An aspartate sits on a helix of the target, the lone acidic residue in a largely nonpolar site. The target is an ANTAR domain-containing protein from an unclassified Streptomyces, and the binder is a 92-residue helical minibinder.

Target sequence: MLPARRRAADAACERAERSASAELEEQVEQLKEAVTSHAVIDQAIGVVIAVGGIRPAEAWDVLREISMRTNTGLRLVARRLIAWPRTQELDPVIRAELERQLAQRREAADPVATEPG

Starting binder: MSELQLLLLFMLEIHNLLGTGPEIFKKEIKEILDELDKEELKIFRFALYIAEGVLEVIEKKAKEEGISVEEVKKKQREVEIGFKTLKEKEAQ

Here is the predicted structure of the unmutated complex.
């Protein structure tokens, strides 16, 4: 039983060959799945909204950015996010990027003072 | 179980039921709600709000890409049924 040949070597190959068009193609594919099926991407958007307290449209952008910046397929990012509430574990690379993305959006949102907790 | 963990689990249950049709969706949601206490009902309502927001994002993105939104609209109608069923449960 061999692990998928898509591990590190495939990720590196995809990064070398992936361009903006390849990344957009994956995003469209995941969107089609979300529209027509029980896609994990819908659940992952929900996780990001709940954890980050951000607008739904921003949650889509967060998922996309995590996928691109960690060189991890959008579906795999989503699967790890939806597993997190039950396992209480999240891949440290993905977690760090999630936190970075959420912080950026809080700082870029409204110049009005942040609501106190 | 924390409120966040419970919220996320309710979101997963709603997600699994979306697309089953209005009659099945209502029946299954009602069965879930009948087992929840008042605090859990509040969390379930928030899960419905999140589901509504998720579907709005998907609808907007699909329209931008020229993808049919028929299935998304079916799911949006089911979320509205979820809110109505929750309101009926809360009136009891």
């Amino acid at each position: 039983m061999l692990p998928a040949r898509r591990r590190a070597a495939d990720a590196a190959c995809e990064r070398a060959e992936r361009s903006a068009s390849a990344e957009l193609e994956e995003q469209v594919e995941q969107l089609k799945e979300a529209v027509t099926s029980h896609a994990v991407i819908d659940q992952a958007i929900g996780v990001v909204i709940a954890v980050g307290g951000i607008r739904p449209a921003e949650a889509w952008d967060v998922l996309r950015e995590i996928s691109m910046r960690t060189n991890t397929g959008l579906r795999l990012v989503a699967r790890r996010l939806i597993a997190w509430p039950r396992t209480q574990e999240l891949d440290p690379v993905i977690r760090a990027e999630l936190e970075r993305q959420l912080a950026q959006r809080r700082e870029a949102a409204d110049p009005v003072a942040t609501e106190p907790g | 179980m924390s409120e966040l963990q419970l919220l996320l689990l309710f979101m997963l249950e709603i997600h699994n039921l979306l697309g089953t049709g209005p009659e099945i969706f209502k029946k299954e949601i009602k069965e879930i709600l009948d087992e929840l206490d008042k605090e859990e009902l509040k969390i379930f309502r928030f899960a419905l709000y999140i589901a509504e927001g998720v579907l709005e994002v998907i609808e907007k993105k699909a329209k931008e890409e020229g993808i049919s939104v028929e299935e998304v609209k079916k799911k949006q109608r089911e979320v509205e049924i979820g809110f109505k069923t929750l309101k009926e449960k809360e009136a009891q």

The binder's first helix lies along the target's Q43, G46 and V47 and reaches P85. Its third helix runs from the target's A50 past the aspartate, D42, to L31, and its fourth meets V35. All structures and outcomes here are computed predictions, not measurements. Each design swaps residues in the current lead, initially the starting binder, and is compared with it.

## Design 1: I58->R

Swapping I58->R in the third helix gives a predicted loss. Isoleucine rests against the target's L31, A34 and V35, whereas the arginine variant cannot be placed reliably. A charge may be hard to accommodate in that nonpolar patch.

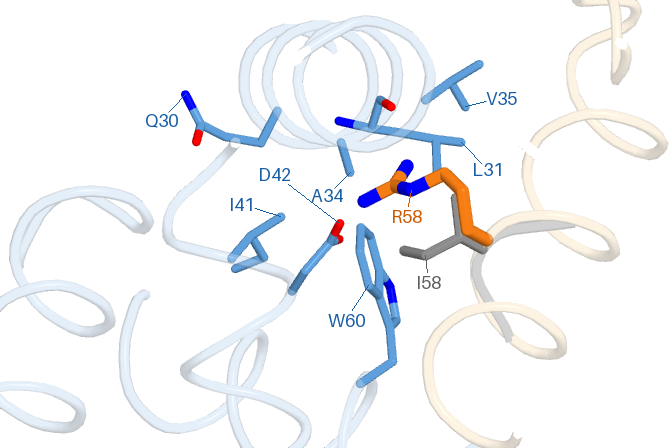
I58->R overlaid on the lead's pose near target L31, V35 and D42, with the old side chain gray, the new one orange and target residues blue. Only one of the repeated predictions is pictured each time, with dashes for its possible hydrogen bonds; only those that persist from model to model count as bonds in the text.

## Design 2: V57->F

With V57->F, one position earlier, the binder is predicted to bind more weakly. Valine touches the target's P56 and A57, and the variant has no dependable pose. The ring may be too bulky for this arrangement of the helices.

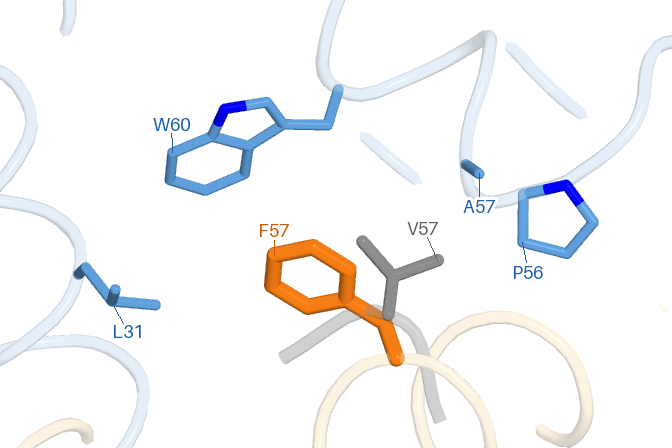
V57->F overlaid on the lead's pose beside target P56, A57 and W60.

## Design 3: V72->F

The fourth-helix swap V72->F ranks worse. Valine makes a small nonpolar contact with the target's V35. With phenylalanine the binding geometry is uncertain, so crowding is only a possible explanation.

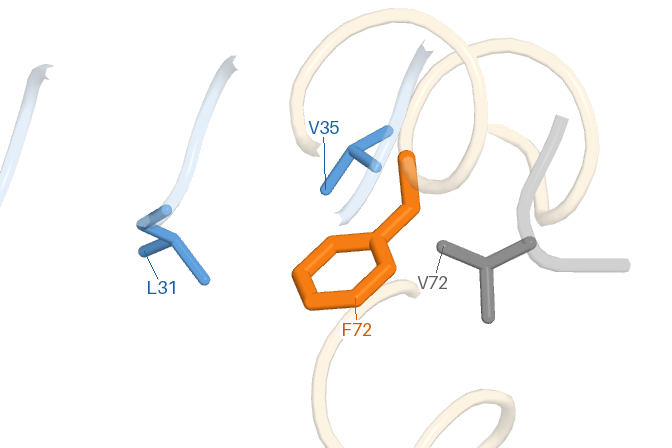
V72->F overlaid on the lead's pose near target L31 and V35.

## Design 4: V54->I

V54->I, in the third helix, brings a predicted loss. Valine sits against the target's D42 and I45. Isoleucine adds just one carbon, yet leaves the pose in doubt, which suggests there is little spare room.

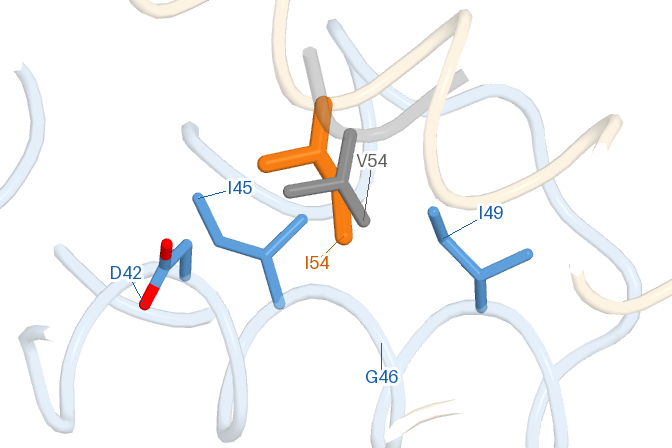
V54->I beside target D42, I45, G46 and I49.

## Design 5: L12->N and G53->V

Together, L12->N in the first helix and G53->V in the third rank worse. Leucine lies against the target's Q43 and glycine only grazes P56, while the variant finds no convincing placement. Lost nonpolar surface, added bulk or both could be responsible.

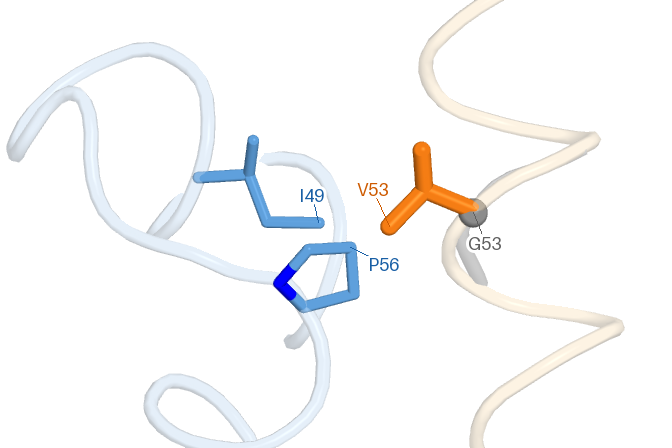
G53->V overlaid on the lead's pose near target I49 and P56.

## Design 6: A62->Q

After A62->Q in the third helix, the design is predicted to bind more weakly. Alanine just brushes the target's L31 and V35. A longer, polar side chain may suit these neighbors poorly, though there is no trustworthy pose to show it. The starting binder remains the current lead.

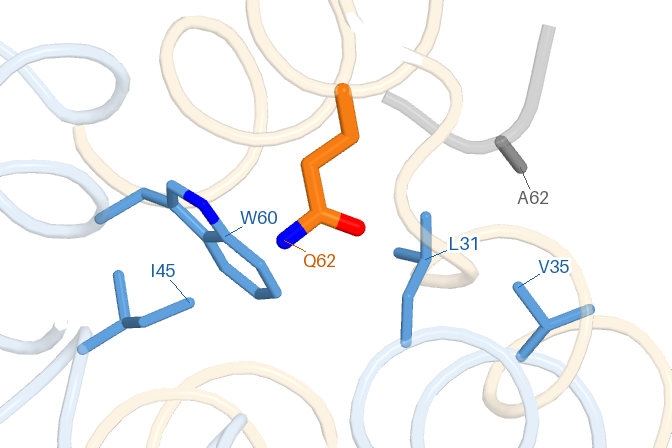
A62->Q overlaid on the lead's pose near target L31, V35, I45 and W60.

## Design 7: M11->F

M11->F in the first helix yields a predicted gain. Methionine covers the target's G46, and phenylalanine extends that contact to Q43. Because glycine has no side chain, it leaves a shallow hollow on a helix, which a flat ring probably fills well.

Elsewhere, the binder's L8 now reaches the target's A50, and its I58 reaches D42. This design becomes the current lead.

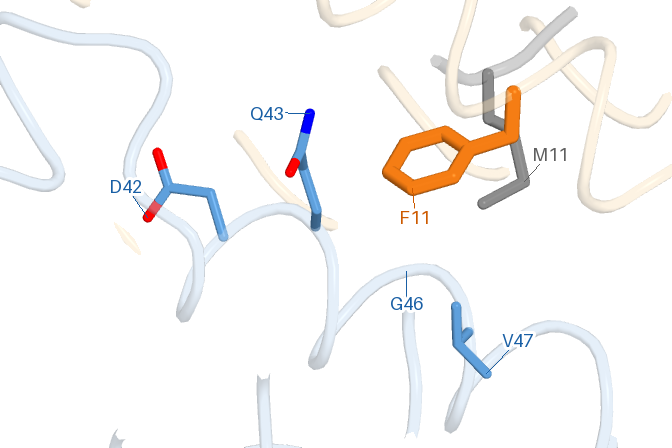
M11->F beside target D42, Q43, G46 and V47.

## Design 8: H15->Y

One turn along, H15->Y produces a large predicted gain. Histidine touches the target's H38, D42 and Q43, with a backbone hydrogen bond to H38. Tyrosine stays against D42 and Q43 and forms a hydrogen bond to D42. Its longer reach and its hydroxyl, a good donor to a carboxylate, plausibly explain the result.

The H38 contact goes, as do hydrogen bonds from the binder's L18 and K75 to the target's H38 and S37. One well-placed bond may outweigh several peripheral ones. Y15 is carried forward.

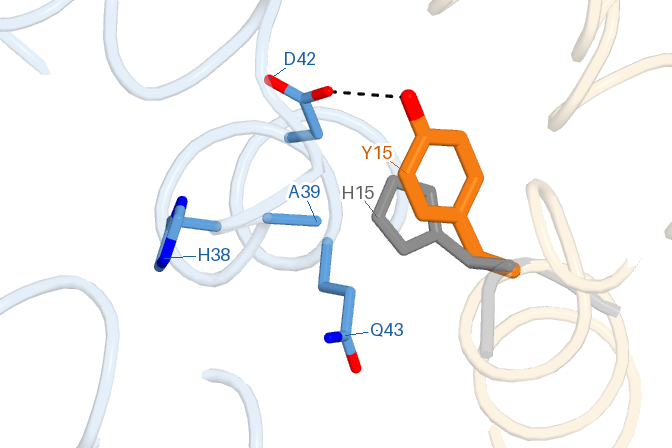
H15->Y among target H38, A39, D42 and Q43.

## Design 9: I58->R

Made in the current lead, I58->R is predicted to bind more tightly. Isoleucine here contacts the target's A34, V35, D42 and W60. Arginine instead lies against H38 and D42, forming a salt bridge with the aspartate.

The same swap ranks worse in the starting binder, so F11 and Y15 may position the helix where the charge can find its partner. A swap's value depends on the sequence around it. R58 is kept.

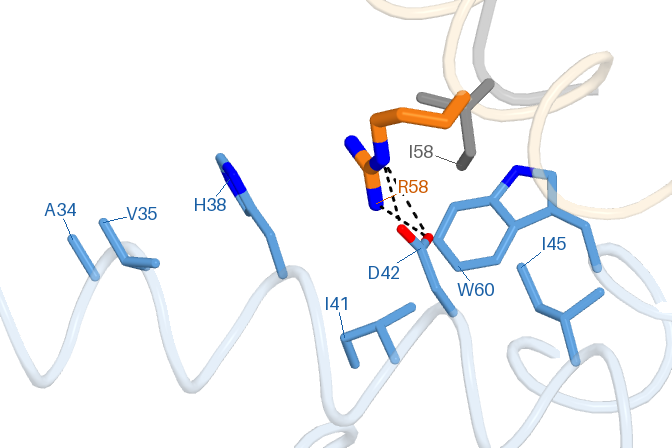
I58->R with target A34, V35, H38, D42 and W60.

## Design 10: E13->K and I50->M

Combining E13->K in the first helix with I50->M in the third causes a large predicted loss. Neither residue at position 13 holds a lasting target contact. At position 50, methionine retains the target's G46 and A50 but gives up I49, and the binder's L7 and L8 lose A50 and V51, respectively.

Flexible methionine may fit less snugly than branched isoleucine, but an indirect effect of the charge reversal cannot be excluded.

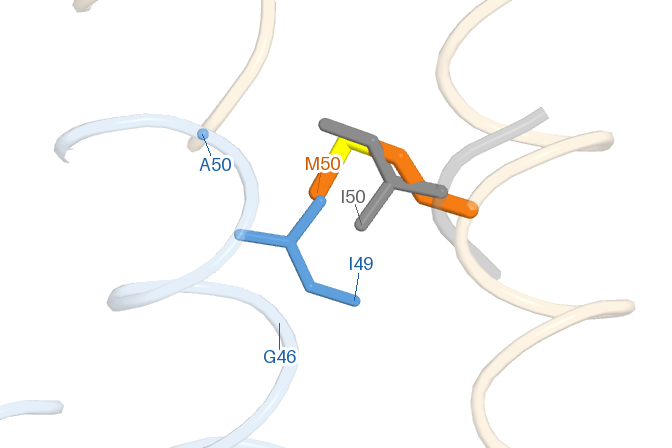
I50->M facing target G46, I49 and A50.

## Design 11: Q5->M and V57->F

The pair Q5->M and V57->F ranks better. In the first helix, glutamine's hydrogen bonds to the target's Q88 and P85 backbone give way to methionine's nonpolar contact with W84 and P85. In the third, valine touches only the target's P56, whereas phenylalanine spans I45, P56, A57 and W60. The binder's L8 trades A50 for W84, while its V54 loses I45 and its K61 loses W60.

Both swaps plausibly bury more nonpolar surface, but neither can take the credit alone, especially as V57->F by itself ranks worse in the starting binder. Both enter the current lead.

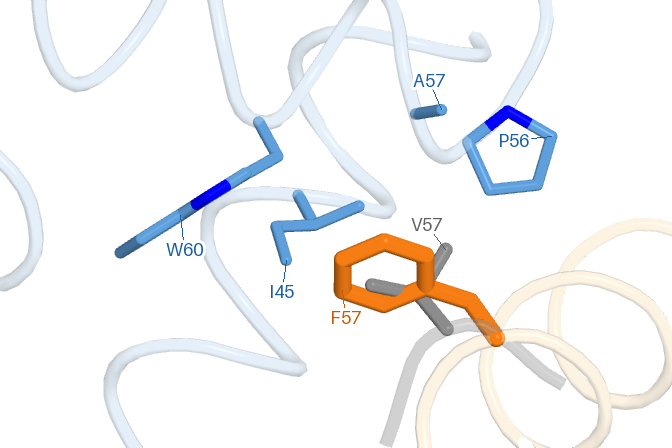
V57->F among target I45, P56, A57 and W60.

## Design 12: V54->T

V54->T leaves the ranking essentially unchanged. Both side chains rest against the target's D42. Threonine has nearly the size and branched shape of valine, which may be why its hydroxyl is tolerated. The current lead keeps valine.

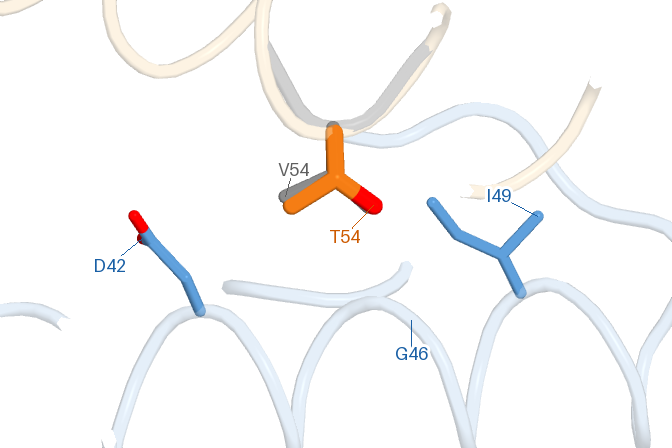
V54->T near target D42, G46 and I49, with the lead overlaid on the new pose.

## Design 13: V54->S

At the same position, V54->S ranks far worse. Where valine meets the target's D42, the serine variant has no reliable arrangement to inspect. Since threonine is tolerated and isoleucine is a predicted loss in the starting binder, the position seems to need a branched side chain of just valine's size.

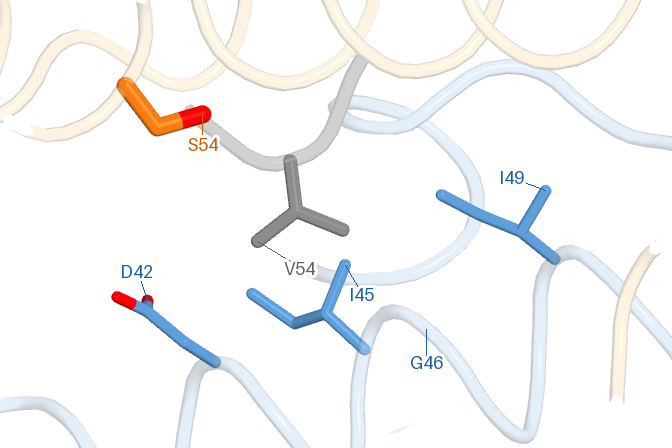
V54->S overlaid on the lead's pose near target D42, I45, G46 and I49.

## Design 14: L4->F and L12->S

With L4->F and L12->S, both in the first helix, the binder is predicted to bind much more weakly. Phenylalanine keeps leucine's contacts with the target's A50 and V51 and adds W84, which the binder's L8 loses. Serine hydrogen-bonds to the target's Q43 but abandons leucine's broad contact with Q43, V47, I82 and P85.

Uncovering that patch is a likely cause. Both designs with a polar residue at position 12 rank worse, although each carries a second swap.

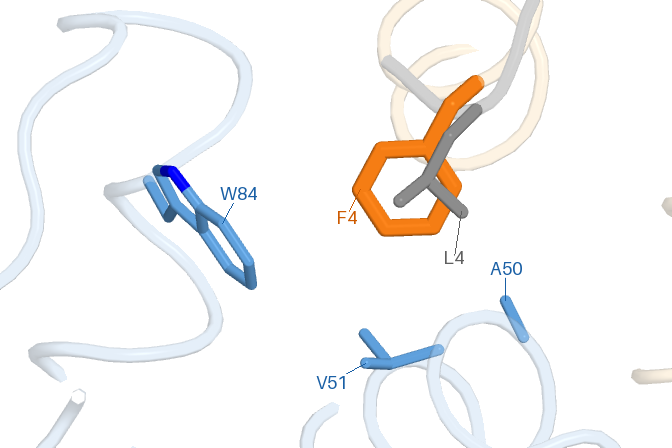
L4->F beside target A50, V51 and W84.

## Design 15: L7->A

Trimming a first-helix side chain with L7->A is about neutral. Leucine touches the target's A50, while alanine makes no persistent contact. The binder's F46 picks up A50, perhaps compensating, although its L8 loses W84 and its I50 loses I49. The swap is not carried forward.

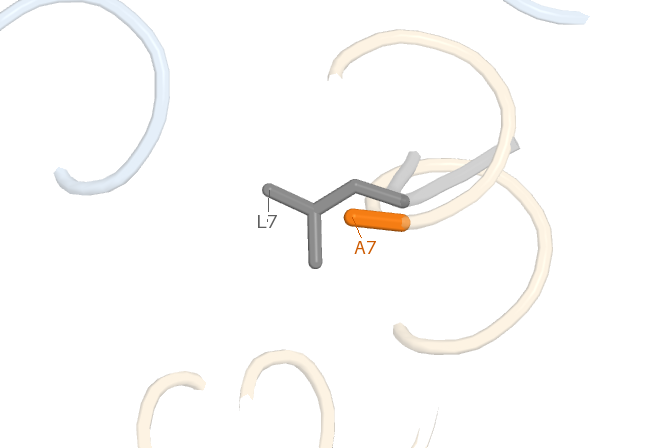
L7->A with the lead overlaid on the new pose and no target residue near enough to draw.

## Design 16: F11->K

F11->K results in a large predicted loss. The ring covers the target's Q43 and G46, and with lysine the complex cannot be modelled with confidence. Methionine, phenylalanine and lysine together suggest that this spot rewards broad nonpolar cover and resists a buried charge.

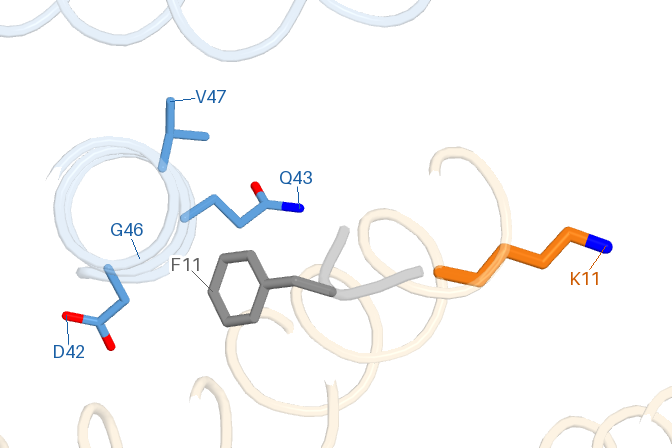
F11->K overlaid on the lead's pose near target D42, Q43, G46 and V47.

## The resulting binder

Design 11 is the best overall. It carries Q5->M, M11->F, H15->Y, V57->F and I58->R, ranks far better than the start, and has a confidently predicted interface.

Final sequence: MSELMLLLLFFLEIYNLLGTGPEIFKKEIKEILDELDKEELKIFRFALYIAEGVLEFREKKAKEEGISVEEVKKKQREVEIGFKTLKEKEAQ

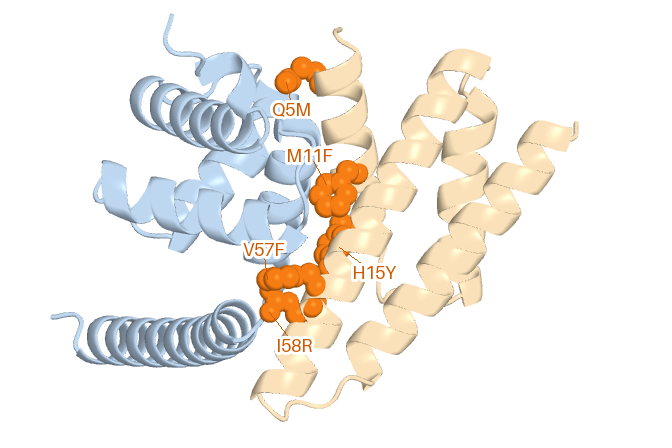
The whole final complex, with the target pale blue, the binder pale orange and side chains that differ from the start as orange spheres.

## What this target wants

The predictions favor an interface carried by the binder's first and third helices, with polar partners for the target's D42: tyrosine at position 15 and, once F11 and Y15 are present, arginine at 58.

Around these they favor nonpolar cover, with phenylalanine at 11 over the target's G46 and a compact valine, or the similarly shaped threonine, at 54. Paired swaps give less direct support to methionine at 5 against the target's W84 and P85, phenylalanine at 57 beside W60, and keeping the binder's L12 and I50. The binder's L7 appears dispensable.

They disfavor lysine at 11, a smaller or larger residue at 54, and probably polar residues at 12. Glutamine at 62 and phenylalanine at 72 also rank worse, at least in the starting binder.